# Shaping a minibinder for a bacterial protein repair enzyme

A leucine sits on a loop of bacterial protein-L-isoaspartate O-methyltransferase, offering a greasy side chain right beside a pair of aspartates. Together with neighboring helices and loops, it forms the target site for a 66-residue minibinder. All structures and binding effects described here are predicted by computation, not measured.

Target sequence: MIDFVTLRRNMVNGQIRTNGVSDPAVIAALSELPRELFVPEPRRALAYLDDDIAVGGDGEPRFLLEPMILALIVQAAGLKPSDRVLDIGCTTGYSTAVLARLAGSVVGLESDGALAETARDALQRVGVANAAVVNGPLTAGWPQDGPYDAIFFEGAVEQVPPSLLGQLSDEGRLVAVINNSGAGRVTLFRSVGGTVSSLALFNAAVPLLPGFAKPKGFVF

Starting binder: KKDKERLKKLSLEELELALKNSQQNKEIYRKYMEKEGFSKEEIEKLVKRFDVGEVLLKEVIEEKRK

Predicted structure:
């Protein structure tokens, strides 16, 4: 069996701490959670590479984000232990497990039924008690359990649907990698007093999350 | 990630740790893949990813030691 303990430690010390992640709670979450349990075979041994990891799904490929980018995105939201979080496109549930260690509750939204079941099983095996995985269209969000103090996307989007911004609580934040020009940009959206503003933070290469692409075509 | 400009922002200590961790991970993967019966080509493909990153790390370390 591969030495996942050493690989995880090296991920934190060599990828995470060295690339601008300083929040002790984020570092602790990544140090303690067994990312390999969220990576199905045959790719489980690769769980701690500084890479997006394909995790399957029906049809379009789905990915766990590379650990450094996930950590930076999570840090950028400034999560508090009282926060209610929506994790859009949670796949196998690793990002949901990370968020659950930082927030009061997490809803993981996944459109692929098999991935959603995988996420539920993995979260239960790891002992995550404050998260629920729900199955539904990613672009719809999950207003039933909203509003949310923070919203995350587990992939790049060309635009953030206004309905998802409408699911933010007052002073809520949404972090997305916006890619509508071929280069991804991590962007922080904030809702204050019903007004949504945004701030681009840094560039990141992240796979597109299905369903958020802008169709471009002729209108006749 | 292979971006030399990003690496230049790191301290010498951070760069040296990153290099050490890359070398350790490379050895862990090599031993694992040999034990599991992976082909020589599969092993070298993964090892090369580490080697490429390590070359860049060594270049930046050398520049900072001046």
């Amino acid at each position: 069996m591969i030495d996942f303990v050493t690989l995880r430690r090296n991920m934190v010390n060599g990828q995470i701490r060295t690339n601008g992640v300083s929040d002790p709670a984020v570092i602790a979450a990544l140090s303690e959670l067994p990312r390999e349990l969220f990576v199905p075979e045959p790719r489980r041994a690769l769980a701690y590479l500084d890479d997006d990891i394909a995790v399957g799904g029906d049809g379009e490929p789905r990915f766990l984000l590379e650990p450094m980018i996930l950590a930076l995105i999570v840090q950028a939201a400034g999560l508090k232990p009282s926060d209610r979080v929506l994790d859009i496109g949670c796949t196998t549930g690793y990002s949901t497990a990370v968020l659950a260690r930082l927030a009061g509750s997490v809803v993981g939204l996944e459109s692929d039924g098999a991935l959603a079941e995988t996420a539920r099983d993995a979260l239960q095996r790891v002992g995550v008690a404050n998260a629920a995985v729900v199955n539904g269209p990613l672009t719809a969000g999950w207003p039933q359990d909203g509003p949310y103090d923070a919203i995350f996307f587990e992939g790049a989007v060309e635009q953030v649907p206004p309905s998802l911004l409408g699911q933010l609580s007052d002073e809520g934040r949404l972090v997305a990698v916006i890619n509508n020009s071929g280069a991804g940009r991590v962007t922080l959206f904030r809702s204050v007093g019903g007004t949504v503003s945004s701030l681009a933070l840094f560039n990141a290469a992240v796979p597109l999350l299905p369903g958020f692409a802008k169709p471009k075509g002729f209108v006749f | 990630k292979k971006d030399k400009e990003r690496l230049k922002k790191l301290s010498l200590e951070e760069l040296e740790l990153a290099l050490k961790n890359s070398q350790q991970n490379k050895e862990i993967y090599r031993k694992y893949m040999e034990k599991e019966g992976f082909s020589k080509e599969e092993i070298e493909k993964l090892v090369k990813r580490f080697d490429v990153g390590e070359v860049l790390l060594k270049e930046v370390i050398e520049e900072k030691r001046k």

Each design makes one mutation in the parent, meaning the best binder so far, and is compared with that parent.

## The hydrophobic patch

The first design changes binder Leu46 to Phe in helix 3, where the leucine only grazes the target's loop leucine, Leu49. Predicted affinity rises sharply, and this design becomes the parent. The phenylalanine rests against target Leu46 and Leu49, so the larger ring probably fills hydrophobic space that leucine leaves open.

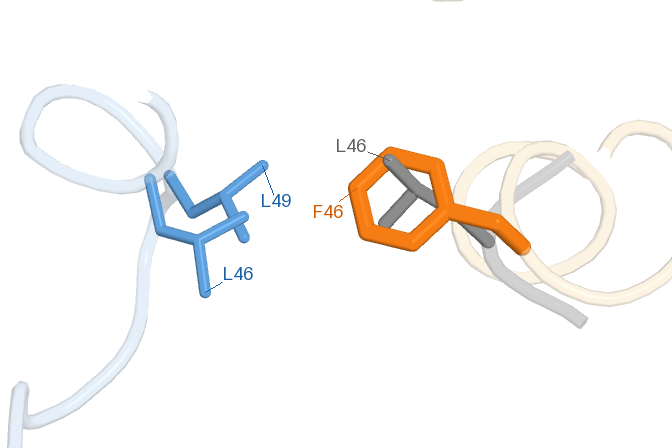
Binder Leu46 to Phe beside target Leu46 and Leu49, with the old side chain gray, the new one orange and target residues blue. Each close-up shows one of several predicted models, with close polar atoms joined by dashes; the text goes by what most predictions agree on, which may be fewer bonds.

In binder helix 2, Ile28 to Ala shortens a side chain nestled among target Ile2, Thr6 and Leu7. The mutation is likely a major setback, and Ile28 stays. Alanine just reaches target Leu7, and binder Gln24 loses contact with target Thr6. Binder Leu7 gains contact with target Thr18, but that apparently cannot replace the lost nonpolar packing.

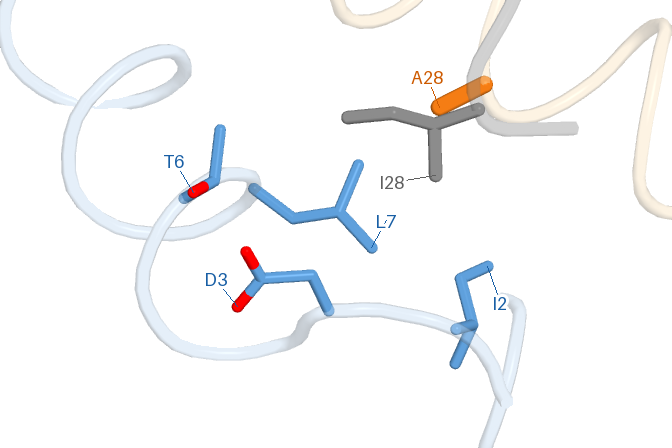
Binder Ile28 to Ala, with target Ile2, Asp3, Thr6 and Leu7.

Binder Ile28 to Gln offers the same patch a longer, polar side chain. It makes predicted binding much weaker and is dropped. Glutamine hydrogen-bonds to the backbone of target Asp3 and lies against Asp3 and Leu7, but gives up target Ile2 and Thr6. Taken with alanine, this suggests that the position needs both bulk and hydrophobicity.

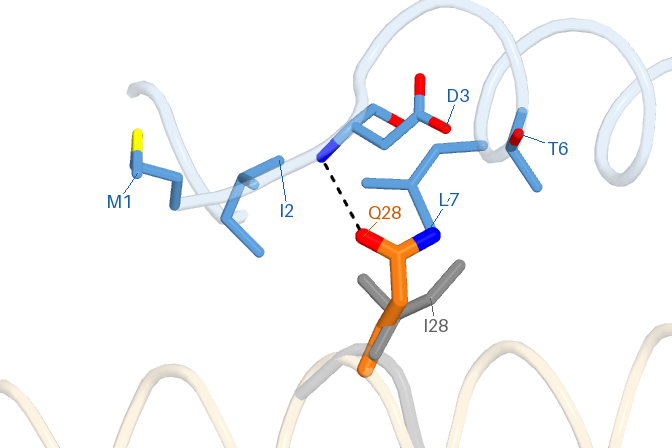
Binder Ile28 to Gln, with target Met1, Ile2, Asp3, Thr6 and Leu7.

## The binder's tail and the target's loops

Lys66 to Arg alters the binder's last residue, which has no lasting contact with the target. Predicted affinity stays about level, and the parent is kept. Arginine finds no partner either, as might be expected when one positive residue replaces another away from the interface.

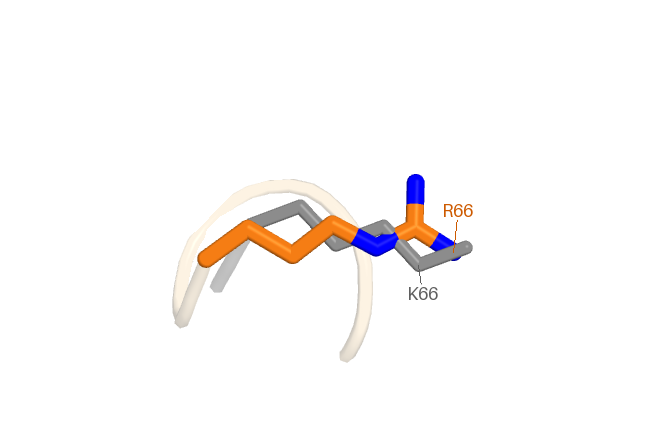
Binder Lys66 to Arg, with no target residue near enough to draw.

Binder Phe50 to Tyr adds a hydroxyl to a helix 3 ring that leans on target Leu49. This is likely a wash, so Phe50 remains. Tyrosine meets Leu49 only lightly, which suggests that close contact from this position is not essential.

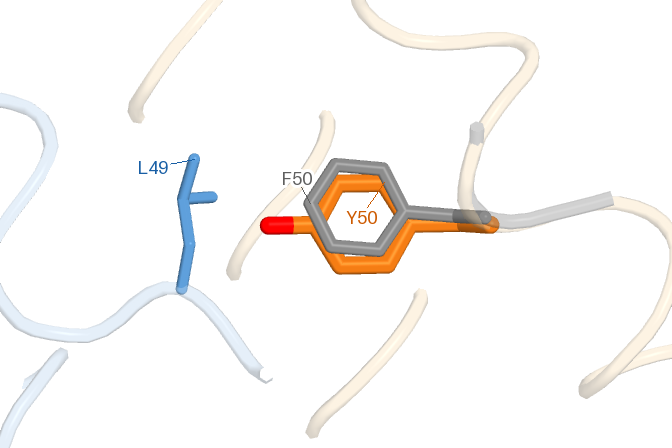
Binder Phe50 to Tyr, next to target Leu49.

In binder helix 1, Arg6 to Leu replaces a residue that lies along target Asn19 and hydrogen-bonds to it. Modelled binding is hardly different, and the mutation is not kept. Leucine preserves the contact without the hydrogen bond, while binder Lys1 gains a salt bridge to target Glu66. The lost bond may be worth little, or the changes may cancel.

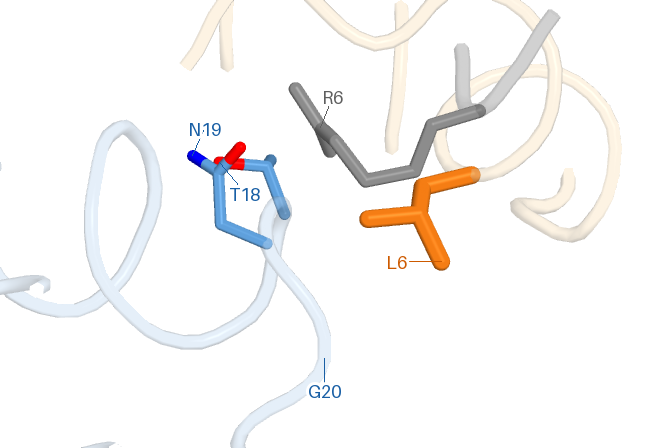
Binder Arg6 to Leu, with target Thr18, Asn19 and Gly20.

## Around target Leu49

Binder Tyr29 to Leu removes a helix 2 ring that touches target Ile2, Leu7 and Leu49 and hydrogen-bonds to the backbone of target Ala45. Predicted affinity falls steeply, so the parent keeps Tyr29. Leucine contacts only Ala45. Binder Asn25 gains a hydrogen bond to the backbone of target Leu7, but binder Gln24 and Ile28 lose target Thr6 and Ile2, respectively. Tyrosine probably suits this spot because its ring spans the patch while its hydroxyl reaches the backbone, though this mutation cannot separate those roles.

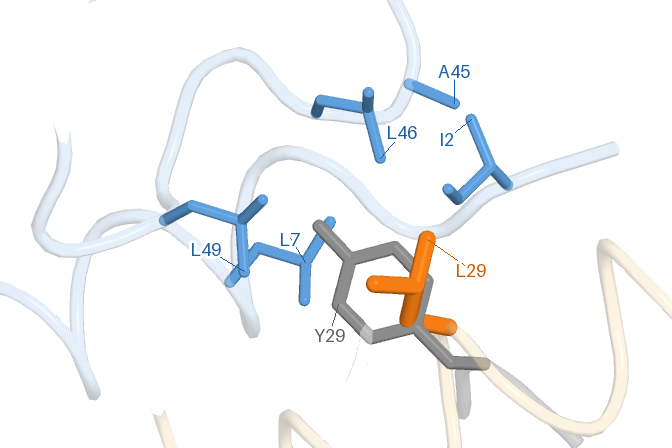
Binder Tyr29 to Leu, among target Ile2, Leu7, Ala45, Leu46 and Leu49.

Binder Phe50 to Ile exchanges the ring on target Leu49 for a branched aliphatic side chain. It is likely a setback and is set aside. Isoleucine still contacts Leu49, while binder Arg6 loses its packing against target Asn19. The local contacts do not explain the result. Since tyrosine is tolerated, an aromatic ring here may help support the binder's own shape.

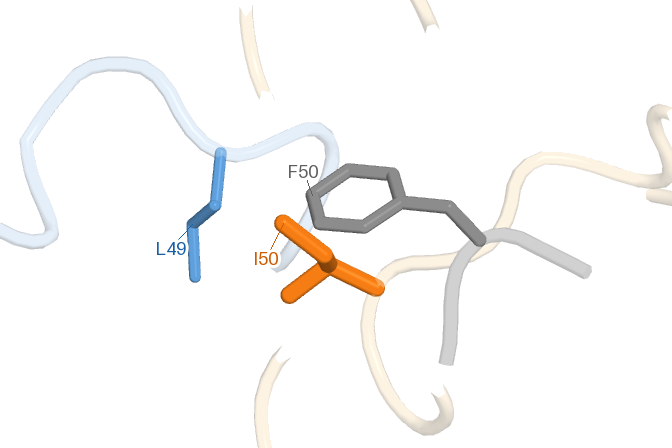
Binder Phe50 to Ile near target Leu49, with the old binder overlaid on the new pose.

Next door, binder Arg49 to Trp replaces a side chain that rests on target Leu49 and forms a salt bridge with target Asp51. The mutation makes computed binding far weaker, and Arg49 stays. Tryptophan merely brushes target Leu49 and Asp50, although binder Tyr29 gains packing against target Ala45. Arginine seems to match this loop's mixed chemistry, with a flexible carbon stem for the leucine and a positive tip for the aspartate.

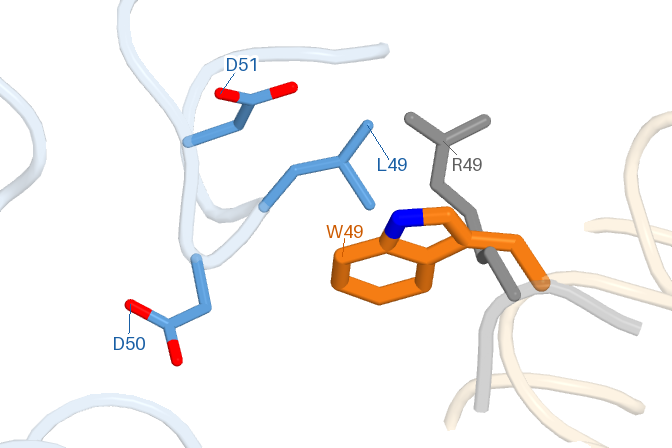
Binder Arg49 to Trp, with target Leu49, Asp50 and Asp51.

## The rim near target Thr18 and Asn19

Lys2 to Asn changes a residue in the binder's opening loop that has no persistent target partner. Predicted affinity is essentially flat, leaving the parent in place. Asparagine also stays unengaged, so the interface presumably gains and loses little.

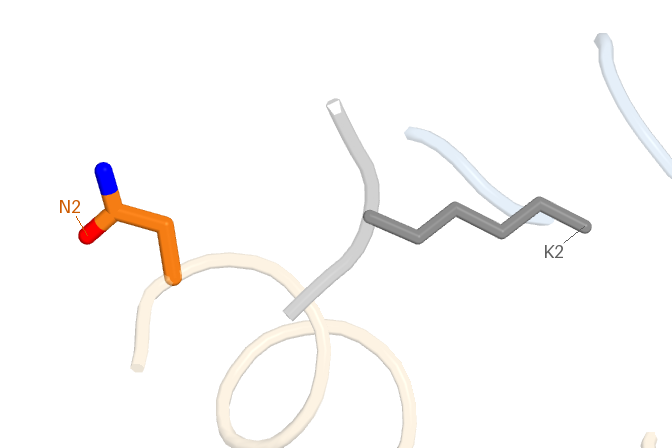
Binder Lys2 to Asn, with the old binder overlaid on the new pose and no target residue near enough to draw.

Binder Lys2 to Tyr puts an aromatic ring in place of the same free lysine. This is likely an improvement, and it joins Phe46 in the new parent. Tyrosine lies against target Gly14 and Thr18 and hydrogen-bonds to the Gly14 backbone. The backbone of binder Lys1 also gains a hydrogen bond to target Glu66. Glycine leaves its backbone accessible, and a broad ring can probably cover that surface in a way that lysine and asparagine do not.

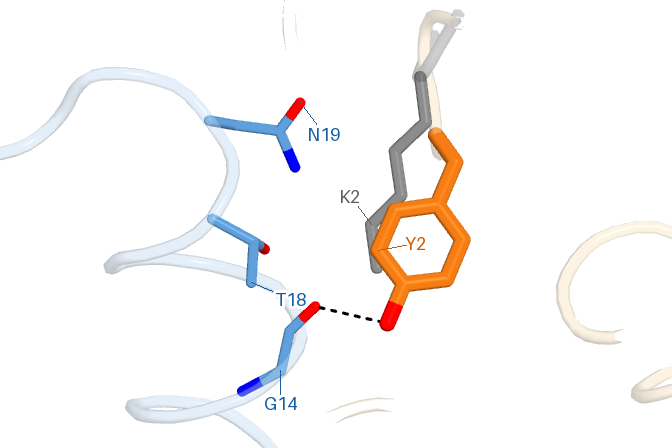
Binder Lys2 to Tyr, with target Gly14, Thr18 and Asn19.

Binder Arg6 to Asn shortens a side chain that, in this parent, rests against target Asn19. It makes no appreciable difference to predicted binding, and Arg6 is retained. Asparagine skims target Thr18 and Asn19, and the backbone of binder Lys1 switches its hydrogen bond from target Glu66 to Asn19. As with leucine, the result suggests a permissive position.

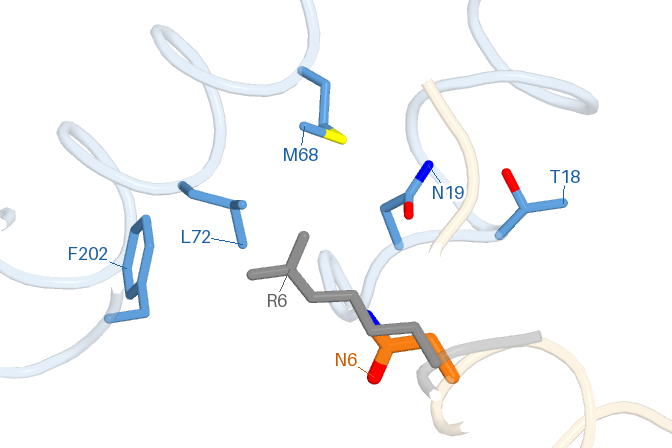
Binder Arg6 to Asn, with target residues including Thr18, Asn19 and Met68.

## The helix face at target Asn10

In binder helix 2, Asn21 to Ala trims a polar side chain that sits against target Asn10. Predicted affinity goes up, and Ala21 is carried forward. Alanine keeps the contact, and its backbone now hydrogen-bonds to Asn10. Elsewhere, binder Lys1 loses its backbone bond to target Glu66, and binder Gln24 and Phe50 lose their packing against target Thr6 and Leu49, respectively. The smaller side chain may let Asn10 approach the backbone, and alanine's preference for helices may also help.

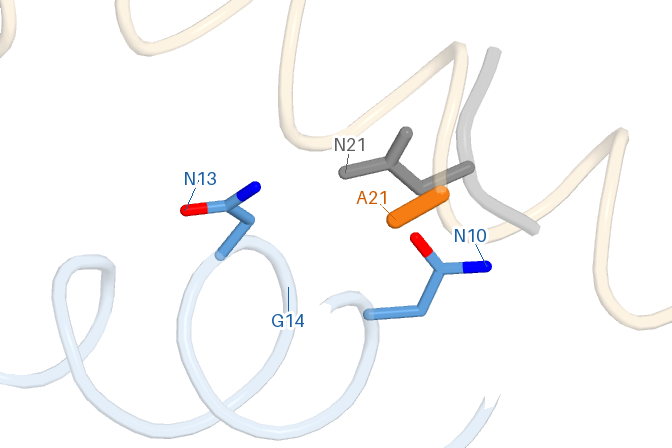
Binder Asn21 to Ala, with target Asn10, Asn13 and Gly14.

## The edges of the interface

Binder Lys1 to Gly removes the first side chain altogether. In this parent, the lysine forms salt bridges with target Asp51 and Glu66 and hydrogen bonds with target Asp50. Predicted affinity holds roughly steady, and the parent stands. Glycine retains only a hydrogen bond from its own backbone to Asp50. Salt bridges at a flexible chain end probably contribute little, since water competes for the charges.

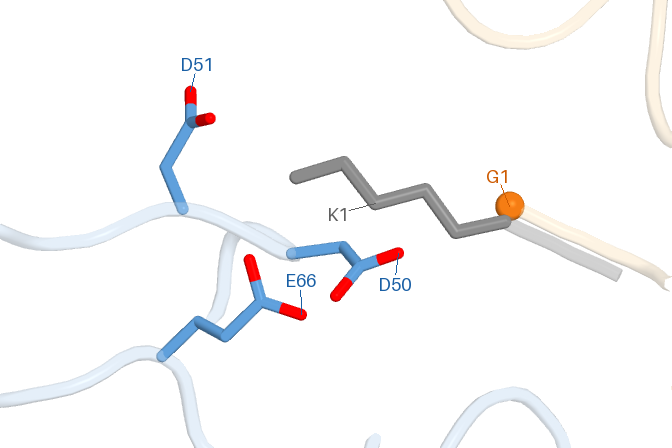
Binder Lys1 to Gly, with target Asp50, Asp51 and Glu66.

Binder Leu7 to Phe enlarges a helix 1 residue in glancing contact with target Thr18. It is likely a wash and is not adopted. The ring touches Thr18 just as lightly, so the extra bulk appears to go unused. Binder Lys1 loses its backbone bond to target Asp50 and its salt bridge to Asp51, and binder Tyr2 loses its hydrogen bond to target Gly14, all without evident cost.

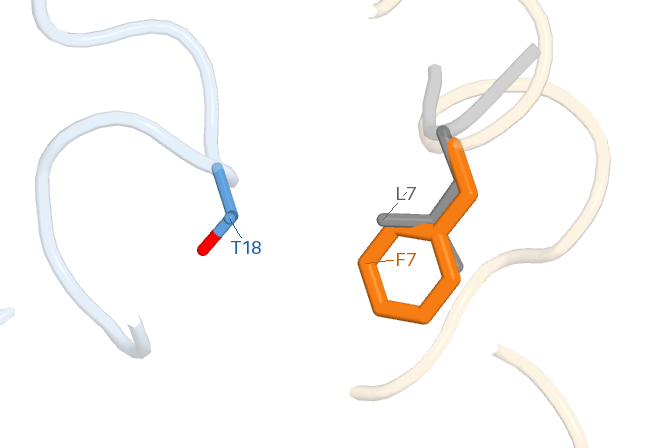
Binder Leu7 to Phe, next to target Thr18.

Binder Tyr32 to Leu replaces a helix 2 ring that covers target Ile2 and Ala45. The mutation leaves expected binding about the same, so Tyr32 stays. Leucine keeps only the Ile2 contact. Binder Ile28 and Tyr29 lose theirs with that residue, and binder Lys1 loses its salt bridge to target Asp51. A nonpolar side chain over target Ile2 may be all this position needs.

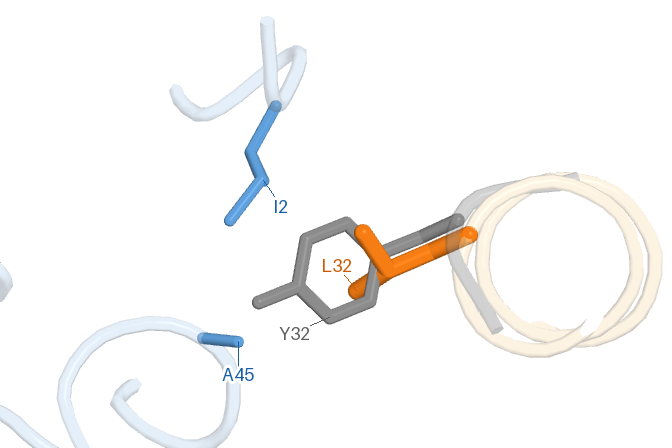
Binder Tyr32 to Leu, with target Ile2 and Ala45.

## The whole interface

The best design of the series combines Leu46 to Phe, Lys2 to Tyr and Asn21 to Ala. It is predicted to bind far better than the starting binder, and its interface is modelled with confidence.

Final binder: KYDKERLKKLSLEELELALKASQQNKEIYRKYMEKEGFSKEEIEKFVKRFDVGEVLLKEVIEEKRK

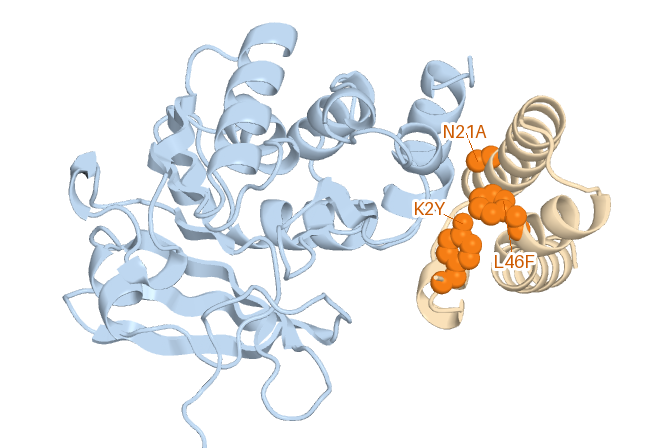
The final complex, with the target pale blue, the binder pale orange and side chains that differ from the start as orange spheres.

The predictions favor a binder that covers the hydrophobic surface formed by target Ile2, Leu7, Leu46 and Leu49. On the binder, that means a bulky nonpolar residue such as isoleucine at 28, tyrosine at 29 and phenylalanine at 46, with arginine at 49 to pair with target Asp51. They also favor a small residue at binder position 21, facing target Asn10, a tyrosine at 2, over target Gly14 and Thr18, and an aromatic ring at 50.

Binder positions 1, 6, 7, 32 and 66 tolerate the substitutions tried, with no clear predicted gain. What the predictions discourage is shrinking binder Ile28 or making it polar, trading the rings at 29 or 50 for aliphatic side chains, and replacing the flexible, charged Arg49 with a large neutral ring.